# Substitutions in a minibinder against ribosomal protein uL18

The target was the bacterial large ribosomal subunit protein uL18.

Target sequence: MAKSYTREARIRRHKRVRQKISGSGGRPRLCIFRSLNHIYAQVIDDEKGQTLVAASTLDADIKKETKKNKTGEAELVGTMLAKRAAAKKISQVAFDRGGFKYQGRVKALAEAARKGGLKF

Starting binder: QKYSKLARIILEALEEALKDYKAAGGKSKKEKRQLLRRIRTNLRVEGRVNPDVREKLLEIKKEVLQ

This is the structural model for those sequences.
Amino acid sequence: MAKSYTREARIRRHKRVRQKISGSGGRPRLCIFRSLNHIYAQVIDDEKGQTLVAASTLDADIKKETKKNKTGEAELVGTMLAKRAAAKKISQVAFDRGGFKYQGRVKALAEAARKGGLKF
Amino acid sequence: QKYSKLARIILEALEEALKDYKAAGGKSKKEKRQLLRRIRTNLRVEGRVNPDVREKLLEIKKEVLQ
């Protein structure tokens, strides 16, 4: 517990505020959740208790893409998330693995989101 | 029911995850924890400002805990 606040203080002093969307100029949290057949992501402003953007394999825009593998669908979700985040001028996020390992569909989503411009 | 686009995406995702969890037998403690974590987060976020979202999240939570 005590070690966490020291690291947060150091990280905070390095960062420029580029976004007006976060109340304190902080980083919204990119949360990932994966089920057997679907993957979801949401970007949350923890200070306001508010979802800023979200995307999932159940999204109508993604459901129209007839993809046969789940990794490809996860990439589409990551790309869509990054596009929606950019439209709201969100560039930096804190990645929250949510208890999932960085592999498979989680990795595919995260790498596509980074390629689309999200920094984490 | 009048959900925002963001709330609908989240609720649809959680409902499908609930179906998958139950179809697999509802026995994985890890899957239960991950699902409850998402539900609790959204109770403080989307469910905080919209009572219809809150009610639906509580229904899903109850089914996970059965």
């Amino acid at each position: 517990m005590a070690k966490s606040y020291t690291r947060e203080a150091r990280i905070r002093r390095h960062k420029r505020v580029r976004q007006k969307i976060s109340g304190s100029g902080g980083r919204p949290r990119l949360c990932i959740f994966r089920s057997l057949n679907h993957i979801y992501a949401q970007v949350i402003d923890d200070e306001k208790g508010q979802t800023l953007v979200a995307a999932s394999t159940l999204d109508a825009d993604i459901k129209k893409e007839t993809k046969k593998n789940k990794t490809g669908e996860a990439e589409l979700v990551g790309t869509m998330l990054a596009k929606r985040a950019a439209a709201k001028k969100i560039s930096q996020v804190a990645f929250d693995r949510g208890g999932f390992k960085y592999q498979g569909r989680v990795k595919a989503l995260a790498e596509a989101a980074r390629k689309g411009g999200l920094k984490f | 029911q009048k959900y925002s686009k963001l709330a609908r995406i989240i609720l649809e995702a959680l409902e499908e995850a609930l179906k998958d969890y139950k179809a697999a037998g509802g026995k994985s403690k890890k899957e239960k924890r991950q699902l409850l974590r998402r539900i609790r987060t959204n109770l403080r976020v989307e469910g905080r400002v919209n009572p219809d979202v809150r009610e639906k999240l509580l229904e899903i939570k109850k089914e996970v805990l059965q």

All structures and binding effects below were predicted rather than measured, and are presumably reasonable guesses.

## Trial 1: Asn42Thr

Asn42, on the binder's second helix, hydrogen-bonded to target Gln42. With threonine there, the modelled interaction got weaker, so the starting design remained the parent, the best design so far. Thr42 found no steady partner, probably because its shorter side chain could not reach Gln42.

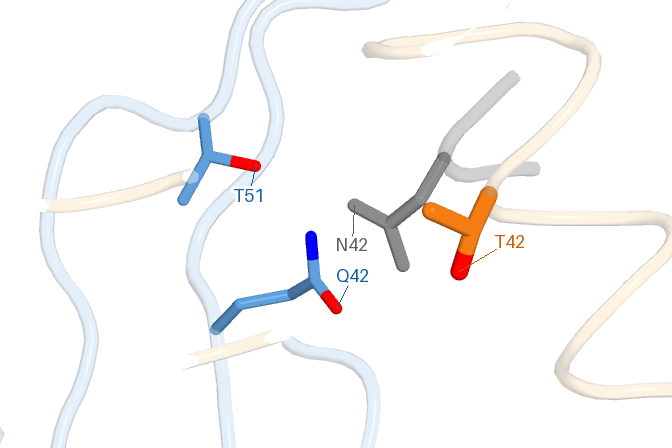
Asn42Thr near target Gln42 and Thr51, with the old side chain gray, the new one orange and target residues blue. The close-ups each come from a single predicted structure, whose polar contacts are dashed; the text counts only contacts that most of the models share.

## Trial 2: Glu16Arg/Asp20Pro

On the binder's first helix, Glu16 lay against target His38 and Leu58, while Asp20 hydrogen-bonded to target Ser35 and touched Leu36. The pair produced a large predicted loss. The variant could not be placed reliably, leaving its contacts unknown. Proline may have disrupted the helix, but the charge reversal could also have contributed.

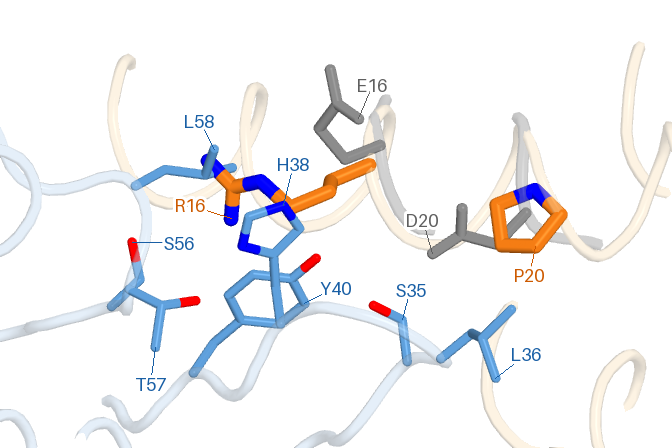
Glu16Arg/Asp20Pro laid onto the parent's pose, near target Ser35, Leu36, His38 and Leu58.

## Trial 3: Ala17Leu/Glu46Gln

Binder Ala17 touched target Phe33, and Glu46, on the second helix, hydrogen-bonded to the side chain and backbone of target Thr51. The variant came out behind in the prediction. Leu17 additionally reached target Ser35 and Tyr40, but Gln46 lost the hydrogen bonds, and binder Arg37 lost its salt bridge to target Asp96. Either crowding or the missing polar contacts could have been responsible.

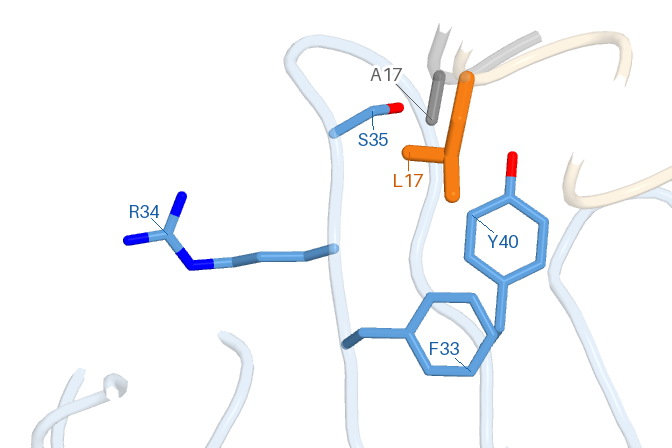
Ala17Leu beside target Phe33, Arg34, Ser35 and Tyr40.

## Trial 4: Glu16His

Binder Glu16, which rested on target His38 and Leu58, became histidine. Predicted binding was about the same, and the parent was kept. His16 retained only Leu58, while binder Arg44 gained a salt bridge to target Asp46, so small changes may have cancelled.

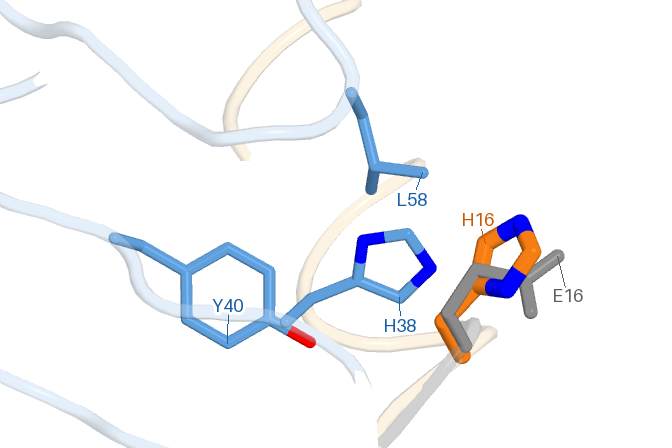
Glu16His near target His38, Tyr40 and Leu58.

## Trial 5: Arg37Glu/Glu46Lys

Two charges on the binder's second helix were reversed: Arg37 had paired with target Asp96 and touched Gly98, and Glu46 had bonded to target Thr51. By the model, this variant was less likely to bind. Neither new residue held a steady contact. Glutamate would be expected to repel Asp96, and lysine's charged amine cannot accept hydrogen bonds, but the two effects were not separated.

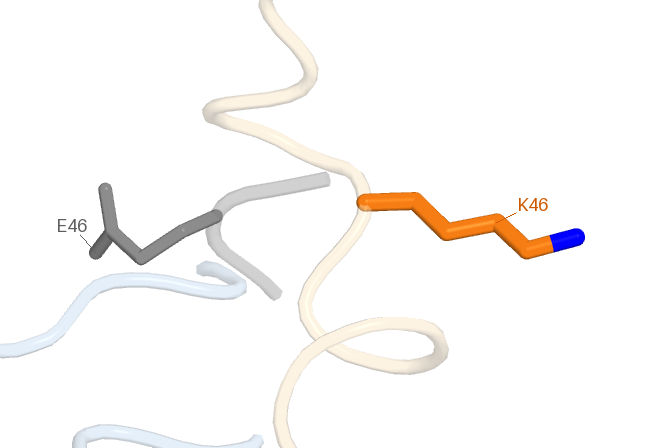
Glu46Lys, with the parent laid onto the new pose and no target residue near enough to draw.

## Trial 6: Gln34Ala

Gln34, on the binder's second helix, leaned on target Phe100. Trimming it to alanine left the prediction level, and the change was not kept. Ala34 touched target Phe33 instead, and the salt bridge from binder Arg37 disappeared, suggesting that neither original contact was indispensable.

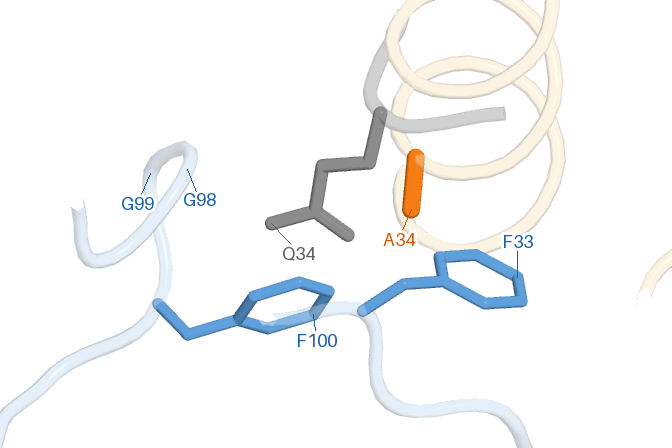
Gln34Ala near target Phe33, Gly98, Gly99 and Phe100.

## Trial 7: Thr41Phe

Thr41, on the binder's second helix, only grazed target Ile44. Phenylalanine brought a predicted loss. The ring reached target Arg29, Cys31 and Ile44, but binder Arg37 let go of target Asp96 and Gly98. Making room for the ring may have cost more than its packing returned.

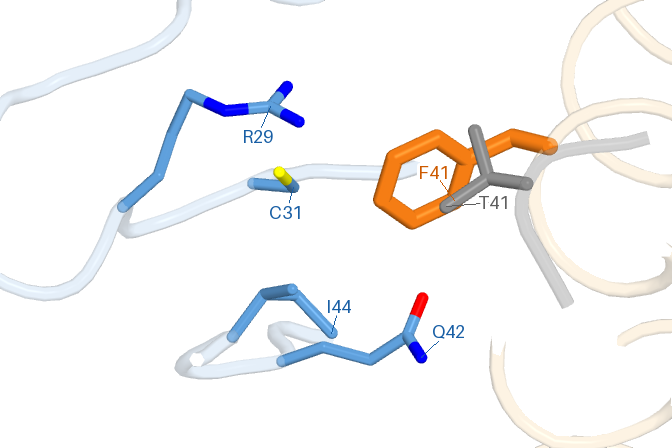
Thr41Phe among target Arg29, Cys31, Gln42 and Ile44.

## Trial 8: Arg48Leu

Binder Arg48, late in the second helix, hydrogen-bonded to the backbone of target Lys48 and Gly49. The modelled interaction weakened with leucine. Leu48 made no lasting contact and other contacts were unchanged, which pointed to the loss of arginine's hydrogen-bond donors as the cause.

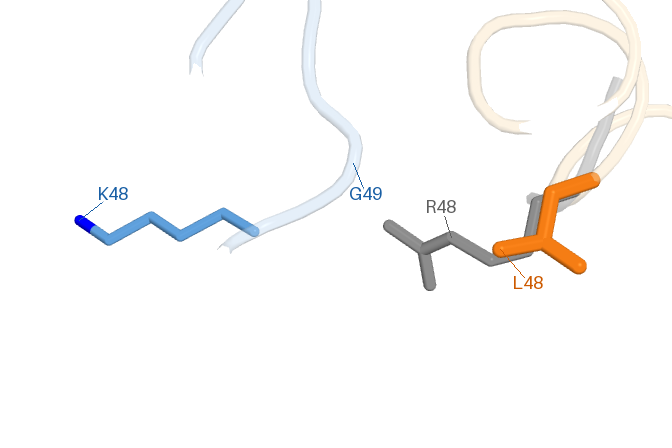
Arg48Leu beside target Lys48 and Gly49.

## Trial 9: Leu35Val

Leu35, on the binder's second helix, packed against target Phe33. Valine came out about even in the prediction and was not adopted. It only brushed the ring, so close packing from this position seemed to matter little.

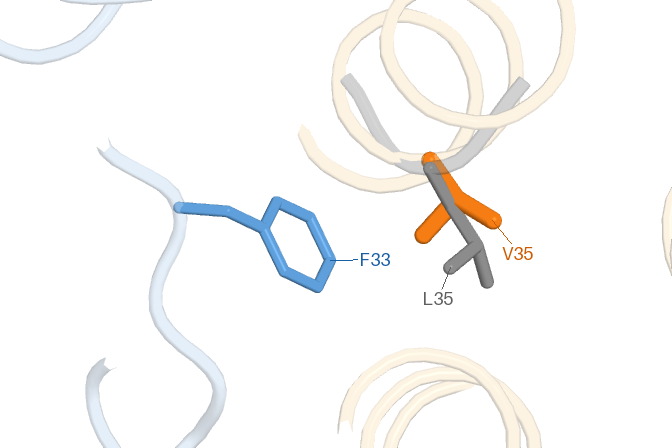
Leu35Val next to target Phe33.

## Trial 10: Arg44Leu

Binder Arg44, on the same helix, had only marginal contact with target Gly49. Leucine made no appreciable difference to predicted binding, and the parent stood. Leu44 was equally peripheral, which probably explained the tolerance.

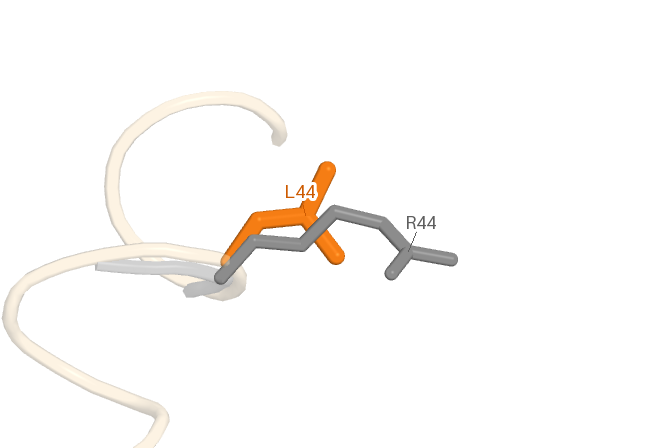
Arg44Leu, with no target residue close enough to show.

## Trial 11: Ile10Leu/Val45Ser

Binder Ile10, on the first helix, touched target Gln42 and Thr51, while Val45, on the second, nestled against target Ile44, Gly49, Gln50 and Thr51. The double substitution fell behind in the prediction. Leu10 merely skimmed Gln42, and Ser45 kept only Gly49. Thinner packing on the target's strands was the likely cause, though neither substitution was tested alone.

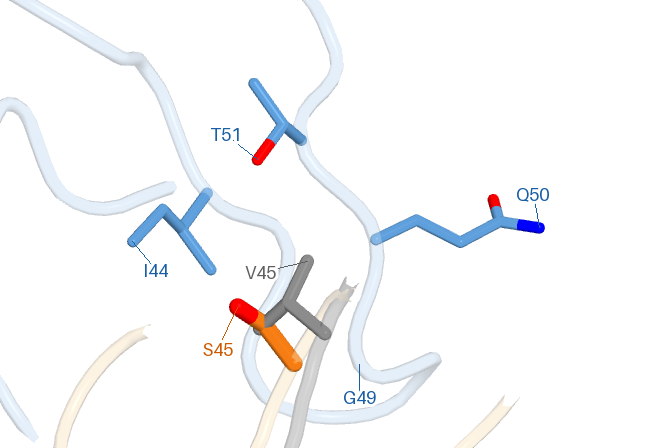
Val45Ser near target Ile44, Gly49, Gln50 and Thr51.

## Trial 12: Asp20Gln

Binder Asp20, which bonded to Ser35 and touched Leu36 in a target loop, became glutamine. The variant was more likely to bind, by the model, and became the parent. Gln20 itself had no steady contact here, but the first helix's packing changed, with binder Ile9 gaining target Tyr40, Ser56 and Leu58 as some other contacts lapsed. Removing the negative charge may have helped, although the contacts gave no clear explanation.

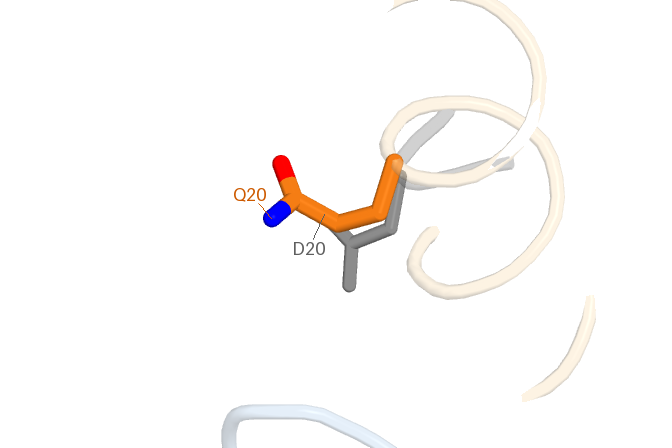
Asp20Gln, with the earlier binder laid onto the new pose and no target residue within drawing range.

## Trial 13: Arg38Phe

In the new parent, Arg38 on the second helix touched target Cys31, Phe33 and Tyr40 and formed a salt bridge with Asp96, but sat near the target's positive Arg29. Phenylalanine gave a predicted gain and was carried forward. Phe38 packed against Phe33 and Tyr40. Matching those aromatic rings and relieving charge repulsion plausibly outweighed the lost salt bridge.

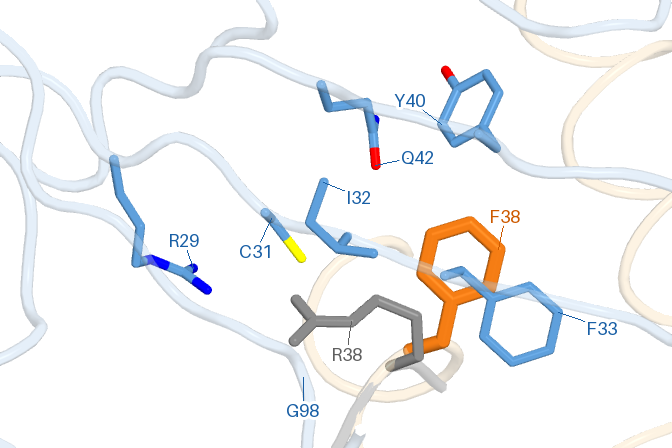
Arg38Phe with target residues including Arg29, Cys31, Phe33 and Tyr40.

## Trial 14: Ala17Val

Binder Ala17 still rested on target Phe33. With valine, the design came out behind its parent in the prediction. Val17 kept Phe33 and added target Ser35, so lost contacts were not the explanation. A site with little spare room would fit both this result and the earlier variant containing Leu17.

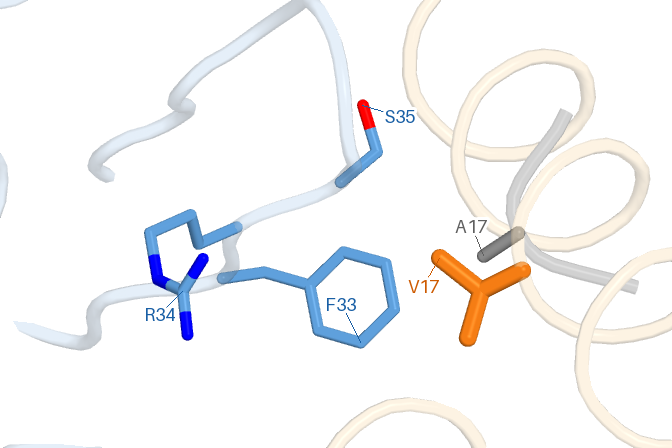
Ala17Val beside target Phe33, Arg34 and Ser35.

## Trial 15: Ala13Met/Gln34Arg

Binder Ala13, on the first helix, touched target Phe33, while binder Gln34 lay against target Gly99 and Phe100 and bonded to the Gly99 backbone. The modelled interaction got stronger, and both substitutions entered the parent. Met13 spread across target Phe33, His38, Ile39, Tyr40 and Leu58. Binder Arg34 preserved glutamine's contacts, although it approached the target's own Arg34. The flexible methionine may have filled a largely hydrophobic surface, but the gain could be assigned only to the pair.

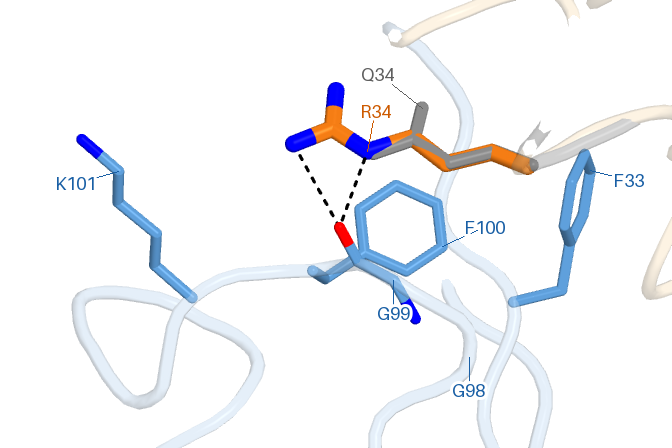
Gln34Arg near target Phe33, Gly98, Gly99, Phe100 and Lys101.

## Trial 16: Phe38Gln

Binder Phe38, seated against target Phe33 and Tyr40, became glutamine. The result was a predicted loss. Gln38 kept Phe33 and hydrogen-bonded to target Gln42 but gave up Tyr40. A polar bond apparently did not make up for aromatic packing.

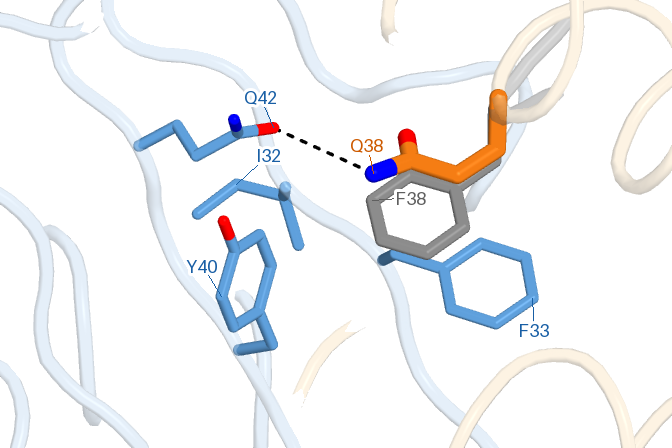
Phe38Gln among target Ile32, Phe33, Tyr40 and Gln42.

## Trial 17: Gln20Asn

In the current parent, binder Gln20 touched target Leu36 and bonded to its backbone. Asparagine left the modelled interaction about as strong, so glutamine stayed. Asn20 scarcely reached Leu36, while binder Glu16 gained a bond to the backbone of target Asn37. The similar showing of both amides suggested that neutrality mattered more than reach.

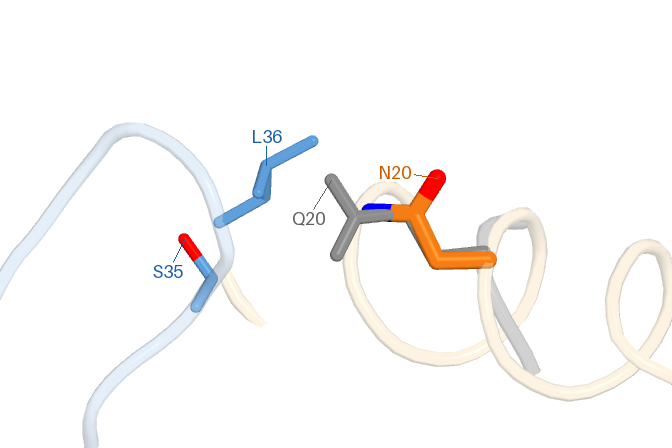
Gln20Asn beside target Ser35 and Leu36.

## The best design

The best design carried Ala13Met/Asp20Gln/Gln34Arg/Arg38Phe. It came out far ahead of the start in the prediction, with a confidently modelled interface.

Final binder: QKYSKLARIILEMLEEALKQYKAAGGKSKKEKRRLLRFIRTNLRVEGRVNPDVREKLLEIKKEVLQ

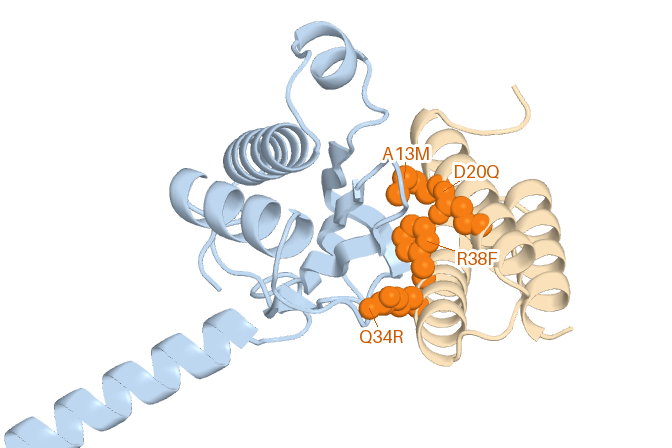
The whole final complex, with the target pale blue, the binder pale orange and the substituted side chains as orange spheres.

## What this target wants from a binder

The predictions favored hydrophobic coverage of target Phe33, Tyr40 and Leu58. On the binder, that meant an aromatic ring at 38, a small alanine at 17 and aliphatic residues at 6, 9 and 10, along with methionine at 13, which was tested only with arginine at 34. Binder Val45 added packing around target Ile44.

Around this core, the predictions favored a neutral amide at binder position 20, Asn42 bonding to target Gln42, and Arg48 donating to the target backbone. Binder Arg37 and Glu46 also seemed worth keeping, though they were changed only in double substitutions. Positions 16, 34, 35 and 44 each tolerated a single replacement.

The binder changes to avoid, by the model, were added bulk at 17 or 41, a polar residue at 38, and removal of the hydrogen bonds at 42 or 48. The paired changes that thinned packing at 10 and 45 were also disfavored, and Glu16Arg/Asp20Pro, which put a proline in the first helix, most of all.